Interviewer: The target is a muconolactone isomerase domain-containing protein from Sphingobacteriales bacterium UPWRP_1. Its sequence, possibly one domain of the full protein, reads: MSLYMIDIQLPDDFTPDFIELIPYQRAHIDQLMNNGKVVSYSLAANRSKLWVIIDADNRREVYDILSGFPIFDYIKPIVSELAFHNHAEHGLLQFSLN
The starting binder, a 71-residue minibinder, reads: SEEEKEELYKQLQSLAFDLASLLMFKGEDGELNEEFRSAFKEFEEIYEEAGEDAPPYFKEYYEKFKEALNQ

A model of the two together, with the target as the first chain:
């Protein structure tokens, strides 16, 4: 298994057809997060880009997962395999602090 | 000015994205949360400022999200 960073360019204009898909996209990606295929996702403040970290066995599975996104026809994904992914460890000290 | 109009349209577009995303966070009684209500108020204010010249699909977004609040 490997982690992949998906850099997704969102469309310049959010047409009604695209906007209609957003609730379905949000539900879909949250479900993928619940089942462990999506590790995290982040949206740019200006809503121009979406970054997704996917846990997959290979690039083919990554593209299979992306092809299932409701907004797939509107996006331009760039897939990069990650050598590692680090994040700040918060919470343990905060949970223990008085 | 044309620059001010373009900024208003980008703000409306971003808020429409946010509002569409927030539709998934209805409570058990089907009531939309405070974040949705706050974002819609901001959308409405900017939509009124944009005026009649705004692309007609912003009116479609306004009507859709307003209807969602009335459920």
């Amino acid at each position: 298994m490997s982690l992949y960073m998906i850099d997704i360019q969102l469309p310049d204009d959010f047409t009604p057809d695209f906007i209609e898909l957003i609730p379905y996209q949000r539900a879909h990606i949250d479900q993928l997060m619940n089942n462990g295929k999506v590790v995290s996702y982040s949206l740019a403040a200006n809503r121009s880009k979406l970054w997704v970290i996917i846990d997959a066995d290979n690039r083919r599975e990554v593209y299979d997962i992306l092809s299932g996104f409701p907004i797939f026809d509107y996006i331009k994904p760039i897939v990069s395999e990650l050598a590692f992914h680090n994040h700040a460890e918060h919470g343990l000290l905060q949970f223990s602090l008085n | 000015s044309e620059e001010e109009k373009e900024e208003l349209y980008k703000q409306l577009q971003s808020l429409a994205f946010d509002l569409a995303s927030l539709l998934m966070f209805k409570g058990e009684d089907g009531e939309l949360n405070e974040e949705f209500r706050s974002a819609f108020k901001e959308f409405e204010e900017i939509y009124e400022e944009a005026g009649e010249d705004a692309p007609p699909y912003f009116k479609e977004y306004y009507e859709k999200f307003k209807e969602a609040l009335n459920q």
Where does the binder sit?

Designer: Mostly on a target helix that offers P16, F18, I19, I22, P23, R26 and A27, with the loop before it (L10 to T15), strand residue L43 and loop residue R47 alongside. The binder's helix 1 does most of the work. Its F17 sits among target F14, F18, I22, L43 and R47, and its D18 forms a salt bridge with target R47. The loop after helix 1 reaches target R26 and A27, while helix 3 covers target P16 and I19. Every structure and every binding effect discussed here is a computer prediction, not a laboratory measurement.

Interviewer: The first variant carries F17W and A20R. What do those helix 1 residues do beforehand?

Designer: F17 fills the pocket just described, and A20 rests on target I22. The double variant is expected to be a much weaker binder, so the start remains the incumbent. The model gives no reliable placement for the new side chains. One likely problem is R20, which brings a positive charge to nonpolar I22, but the two mutations aren't separated.

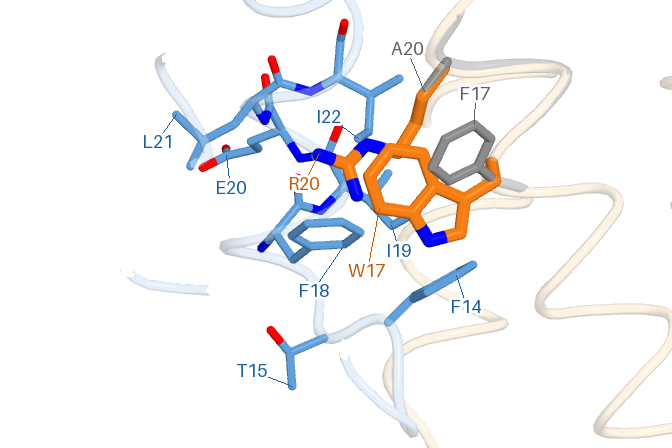
F17W and A20R laid onto the earlier design's pose, with old side chains gray, new ones orange and target residues, including F18 and I22, blue. In every panel, a dashed line is a polar contact in that particular model; the discussion ignores those that don't recur across predictions.

Interviewer: Next come S21A, M24L and F65L together. What is at stake?

Designer: S21, on helix 1, hydrogen-bonds to target R26. M24, in the loop, covers target R26 and A27, and F65, on helix 3, only grazes target I19. The variant is predicted to be deleterious, and the incumbent stays. Its interface can't be modelled with confidence. Alanine can't make serine's side-chain hydrogen bond, which may contribute, though the blame can't be divided.

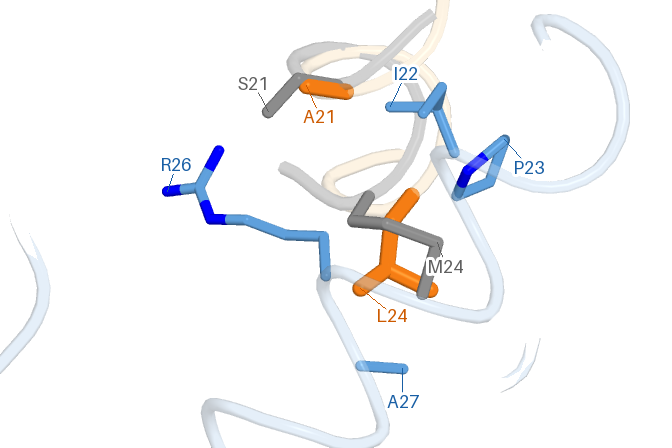
Close-up of S21A and M24L near target I22, P23, R26 and A27.

Interviewer: D18A is a single mutation. What does it remove?

Designer: The acidic partner of target R47. This variant is expected to be a weaker binder, and the incumbent holds. There is no dependable pose to read, but the chemistry is simple: alanine has no charge to pair with arginine. As nothing else changes, the loss belongs to D18A.

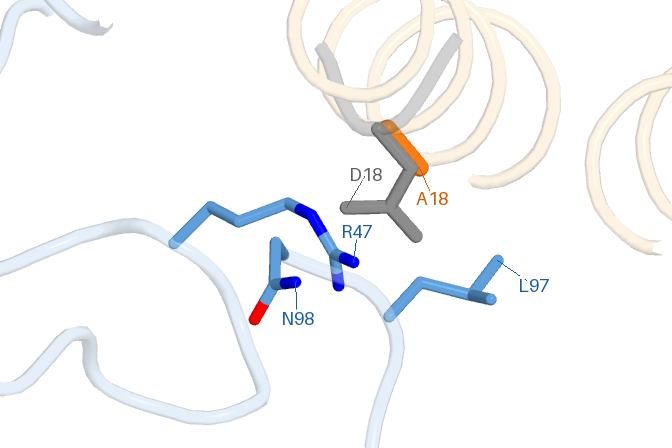
Close-up of D18A near target R47, L97 and N98.

Interviewer: What about M24W, in the loop?

Designer: M24 touches target R26 and A27. The swap is predicted to be neutral, so the incumbent is unchanged. W24 keeps A27 but loses R26, while the binder's neighboring L23 picks up target P23. That exchange may explain the even result.

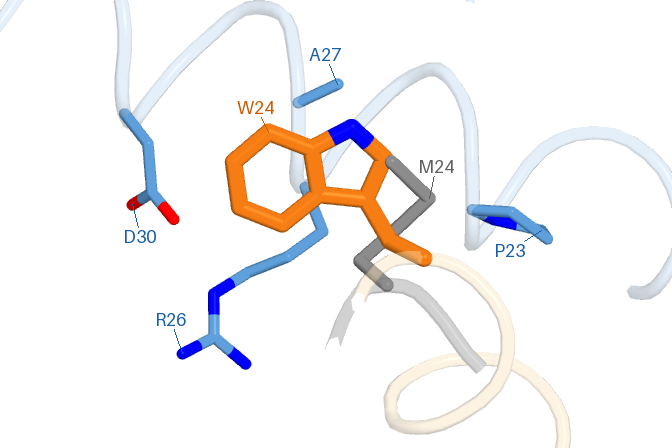
Close-up of M24W near target P23, R26, A27 and D30.

Interviewer: Now D18M, S21T and E60Y in one variant. What are the old roles?

Designer: D18 pairs with target R47, S21 hydrogen-bonds to target R26, and E60, on helix 3, lies against target P16. Together the changes are predicted to be strongly deleterious, and the incumbent stays. The new contacts can't be placed reliably. Methionine, like alanine, lacks the charge to answer R47, which probably hurts, but the shares of S21T and E60Y are unknown.

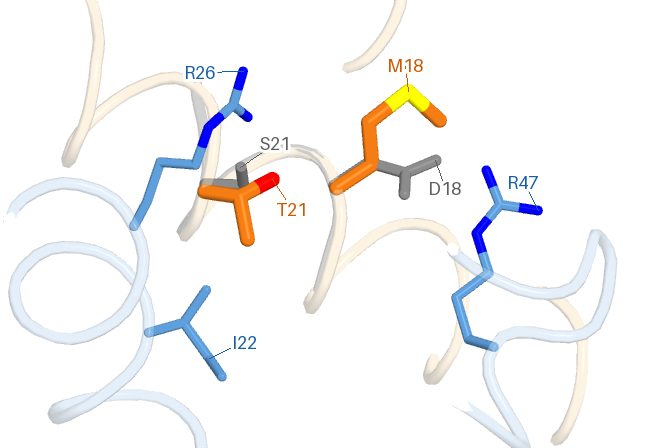
D18M and S21T laid onto the earlier design's pose, near target I22, R26 and R47.

Interviewer: Back to the loop with M24P. The same methionine, the same neighbors?

Designer: Yes, target R26 and A27. M24P is expected to be a stronger binder and becomes the incumbent. P24 touches target P23 and A27, and binder residues A20 and L23 also reach P23. The S21 hydrogen bond to R26 disappears, so that bond isn't indispensable. Proline's rigidity may steady the loop, though the contacts alone don't prove it.

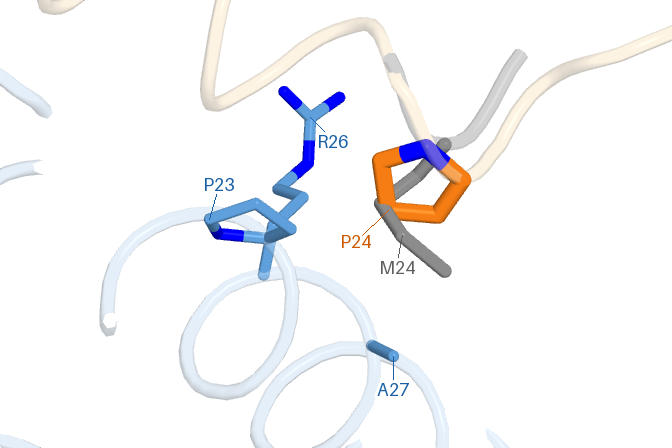
Close-up of M24P near target P23, R26 and A27.

Interviewer: With P24 in place, the next variant has K10L, D18I and F65I. What do they replace?

Designer: K10, on helix 1, hydrogen-bonds to the backbone of target D12. D18 still pairs with target R47, and F65 brushes target I19. The variant is predicted to be strongly deleterious, leaving the incumbent alone. No trustworthy pose emerges. Isoleucine is another uncharged replacement facing R47, a plausible part of the damage, but K10L and F65I may matter too.

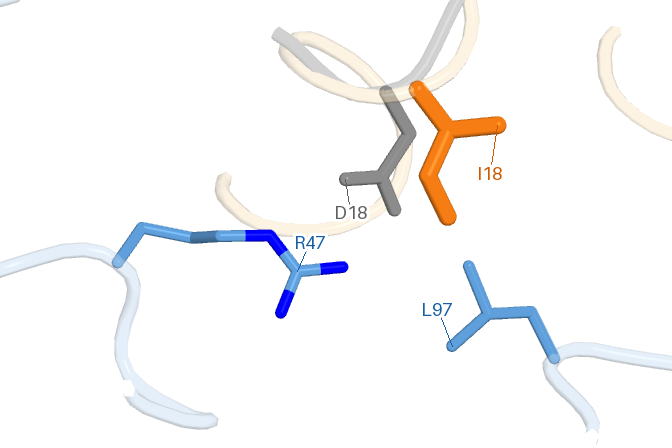
Close-up of D18I near target R47 and L97.

Interviewer: F17Y, D18N and Y61N look like gentler swaps. What do the originals hold?

Designer: F17 now touches target L10 as well as F14, F18, I22, L43 and R47. D18 has its salt bridge, and Y61, on helix 3, hydrogen-bonds to the backbone of target F14 and T15 while covering P16 and I19. Even so, the variant is expected to be a much weaker binder, and the incumbent stands. Y17 loses L10 and F18, N18 keeps only a hydrogen bond to R47, and N61 keeps only the one to F14's backbone. The likely theme is lost nonpolar contact and lost charge, with no way to rank them.

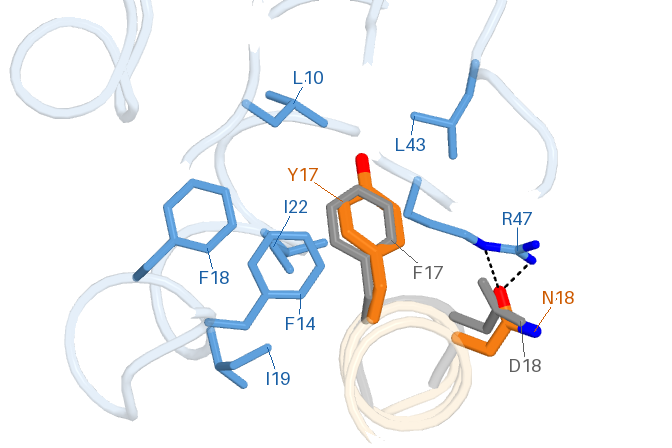
Close-up of F17Y and D18N near target L10, F14, F18, I19, I22, L43 and R47.

Interviewer: Y57D puts an acid on helix 3. What does the tyrosine touch?

Designer: Target P16. The mutation is predicted to be neutral, and the incumbent doesn't change. D57 still touches P16, which fits the result: the aromatic ring doesn't seem essential here.

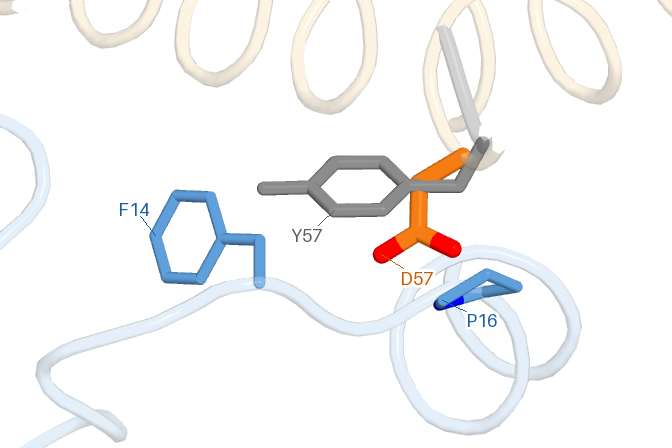
Close-up of Y57D near target F14 and P16.

Interviewer: And F25Y, G27R and F58W?

Designer: F25, in the loop, lies on target R26. G27, also in the loop, and F58, on helix 3, have no steady target contact. The trio is predicted to be beneficial and is carried forward as the incumbent. Y25 keeps R26 and adds a hydrogen bond to target D30, which its hydroxyl makes possible. R27 and W58 still touch nothing steadily, while the binder's Y61 shifts its hydrogen bonding to the backbone of P16. Y25 is the clearest candidate for the gain, not a proven one.

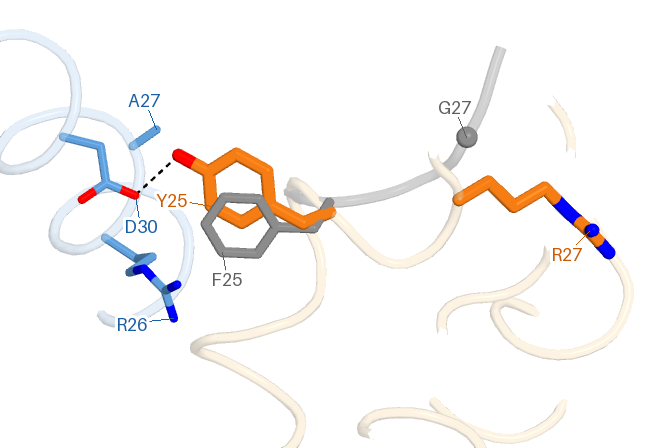
Close-up of F25Y and G27R near target R26, A27 and D30.

Interviewer: A20S and Y25L come next. What could change?

Designer: A20 touches target I22 and P23, and Y25 has its R26 contact and D30 hydrogen bond. The pair is expected to be a much weaker binder, so the incumbent remains. S20 keeps both of its neighbors, but L25 has no steady contact left. Leucine can't form tyrosine's hydrogen bond, so Y25L is the likelier culprit, though A20S isn't cleared.

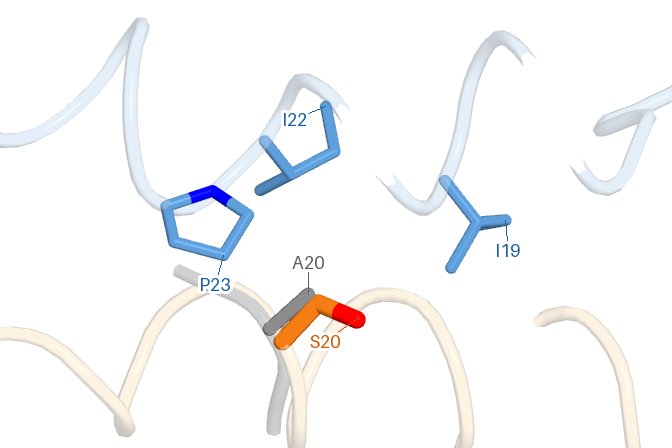
Close-up of A20S near target I19, I22 and P23.

Interviewer: Then S14I, Y57D and Y61V. What is there now?

Designer: S14, on helix 1, barely meets target R47. Y57 touches target P16, and Y61 covers P16 and I19 with a hydrogen bond to P16's backbone. This variant is predicted to be beneficial, and all three mutations enter the incumbent. I14 lies firmly against R47, D57 keeps P16, and V61 keeps P16 but gives up the rest. Elsewhere on the binder, A16 gains target I19, W58 gains P16 and Q13 gains D13. Isoleucine's larger nonpolar side chain may help at 14. Y57D was neutral alone in an earlier incumbent, but S14I and Y61V aren't separated.

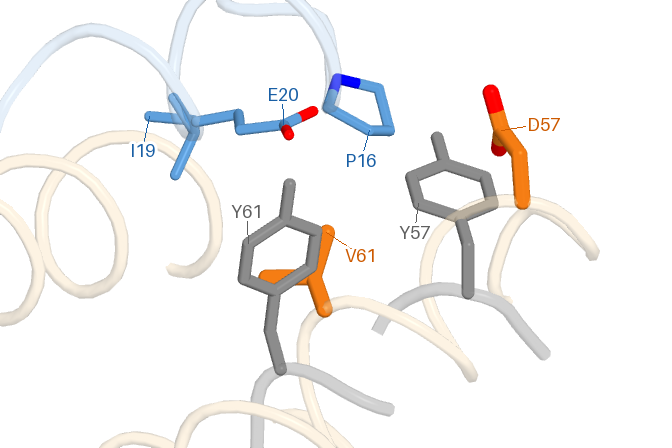
Close-up of Y57D and Y61V near target P16, I19 and E20.

Interviewer: A20V and L23I both reshape helix 1. What do they alter?

Designer: A20 meets target I22 and P23, and L23 meets P23. Together they are predicted to be strongly deleterious, and the incumbent holds. V20 actually adds I19 to its contacts, but I23 loses P23. That loss may matter, as may valine's extra bulk; the contacts don't settle it.

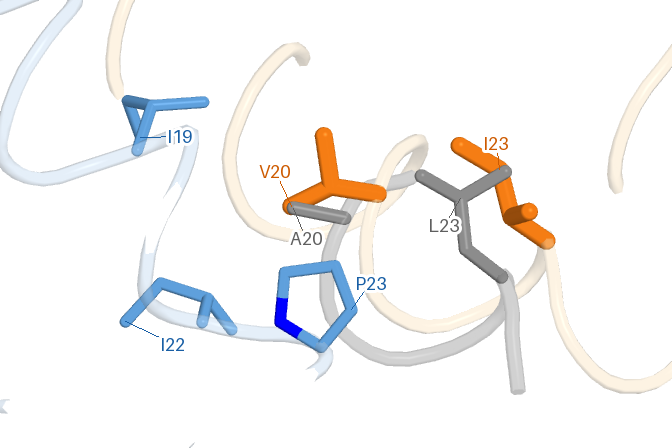
Close-up of A20V and L23I near target I19, I22 and P23.

Interviewer: Q13V, A20N and S21R?

Designer: Q13 hydrogen-bonds to the backbone of target F14 and touches D13 and F14. A20 sits on I22 and P23, and S21 barely meets I22 and R26. The variant is expected to be a much weaker binder, so nothing is carried forward. The model can't settle on a pose. Valine can't replace glutamine's side-chain hydrogen bond, one probable cost among three inseparable changes.

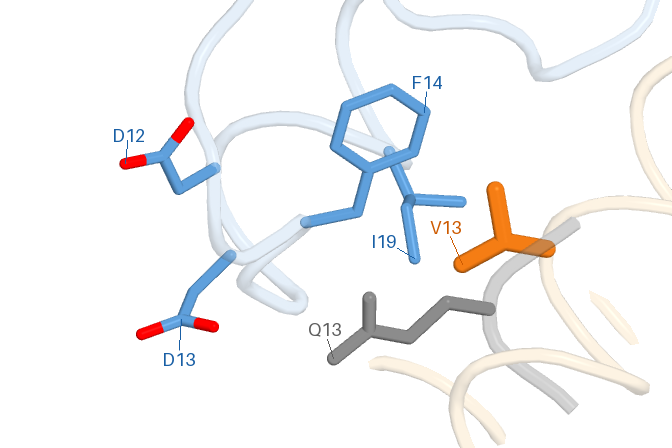
Close-up of Q13V near target D12, D13, F14 and I19.

Interviewer: Position 21 again, with S21M, plus N33K in a loop. What is the background?

Designer: S21 has those same faint contacts, and N33 has no steady one. The pair is predicted to be beneficial and becomes the incumbent. M21 covers target I22 and R26, and its backbone hydrogen-bonds to R26. K33 still touches nothing steadily. Methionine's longer nonpolar side chain probably helps, although N33K isn't tested apart. The binder's F17 and F65 also gain I19, while Q13 loses D13.

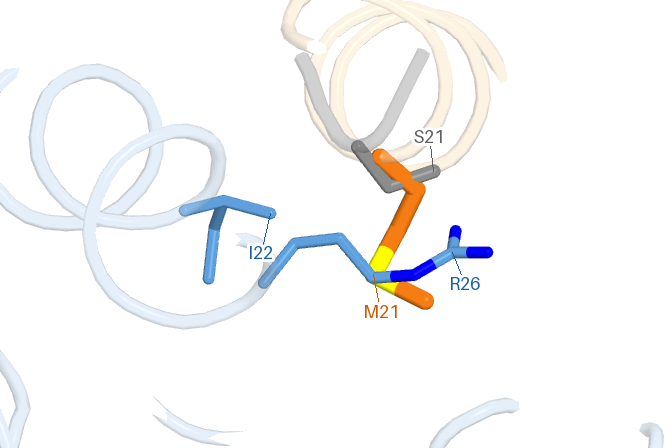
Close-up of S21M near target I22 and R26.

Interviewer: What do Q11E, A16G and F65L change?

Designer: Q11, on helix 1, has no steady target contact, whereas A16 and F65 both lie against target I19. The variant is predicted to be deleterious, and the incumbent stays. G16 barely reaches I19 and L65 loses it, although W58 gains it. Reduced nonpolar cover from 16 and 65 is a reasonable suspicion, not an isolated cause.

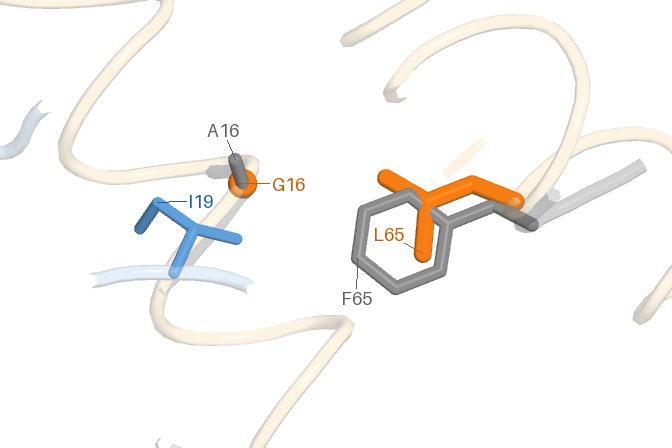
Close-up of A16G and F65L near target I19.

Interviewer: And E45A, on helix 2?

Designer: E45 has no steady target contact. Its replacement is predicted to be neutral, and the incumbent is kept. A45 touches nothing either, which fits a position away from the interface.

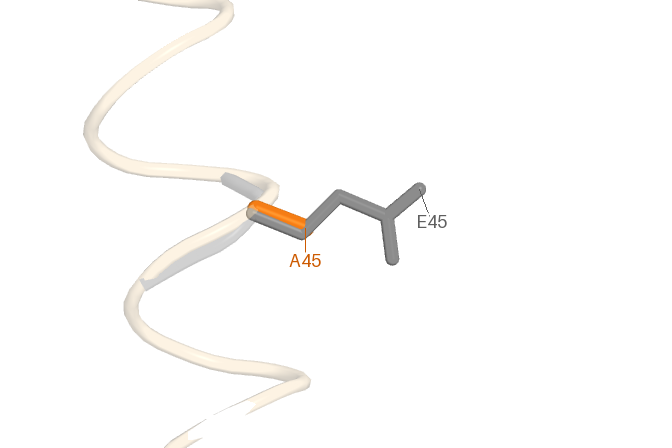
Close-up of E45A, with no target residue close enough to be drawn.

Interviewer: Which design is the overall best?

Designer: The incumbent with S14I, S21M, M24P, F25Y, G27R, N33K, Y57D, F58W and Y61V. It is expected to be a far stronger binder than the start, and its sequence is: SEEEKEELYKQLQILAFDLAMLLPYKREDGELKEEFRSAFKEFEEIYEEAGEDAPPDWKEVYEKFKEALNQ

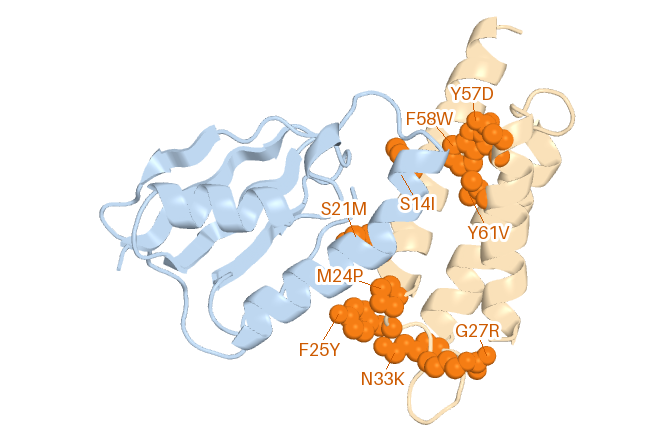
The whole final complex, with the target pale blue, the binder pale orange and side chains that differ from the start as orange spheres.

Interviewer: So what does this target want from a binder?

Designer: The predictions favor an acid at binder position 18 to pair with target R47. Losing it alone is costly, and every variant with another residue there fares worse. They also favor keeping F17 in its nonpolar pocket and a small A20 beside I22 and P23, though replacements at both were only tried in company. Even serine at 20 came with a damaging partner, so size isn't the whole story.

Around target R26, the favored set is a long nonpolar M21, P24 in the loop and Y25, which can also reach D30. Only M24P is shown to help by itself. Near I19, A16 and F65 look worth keeping; leucine or isoleucine at 65 appears only in weaker variants, never alone. Q13 and K10 are best left able to hydrogen-bond to the target's loop backbone, again with shared evidence. I14 and V61 arrive in a favorable group, while position 57 tolerates an acid.

What to avoid is an uncharged residue facing R47, or a loop that gives up Y25's contacts. One loose end is binder E60, which sits near target E20, a like charge, while K64 pairs with that same E20. E60Y was only tried alongside the loss of D18, so position 60 remains an open question.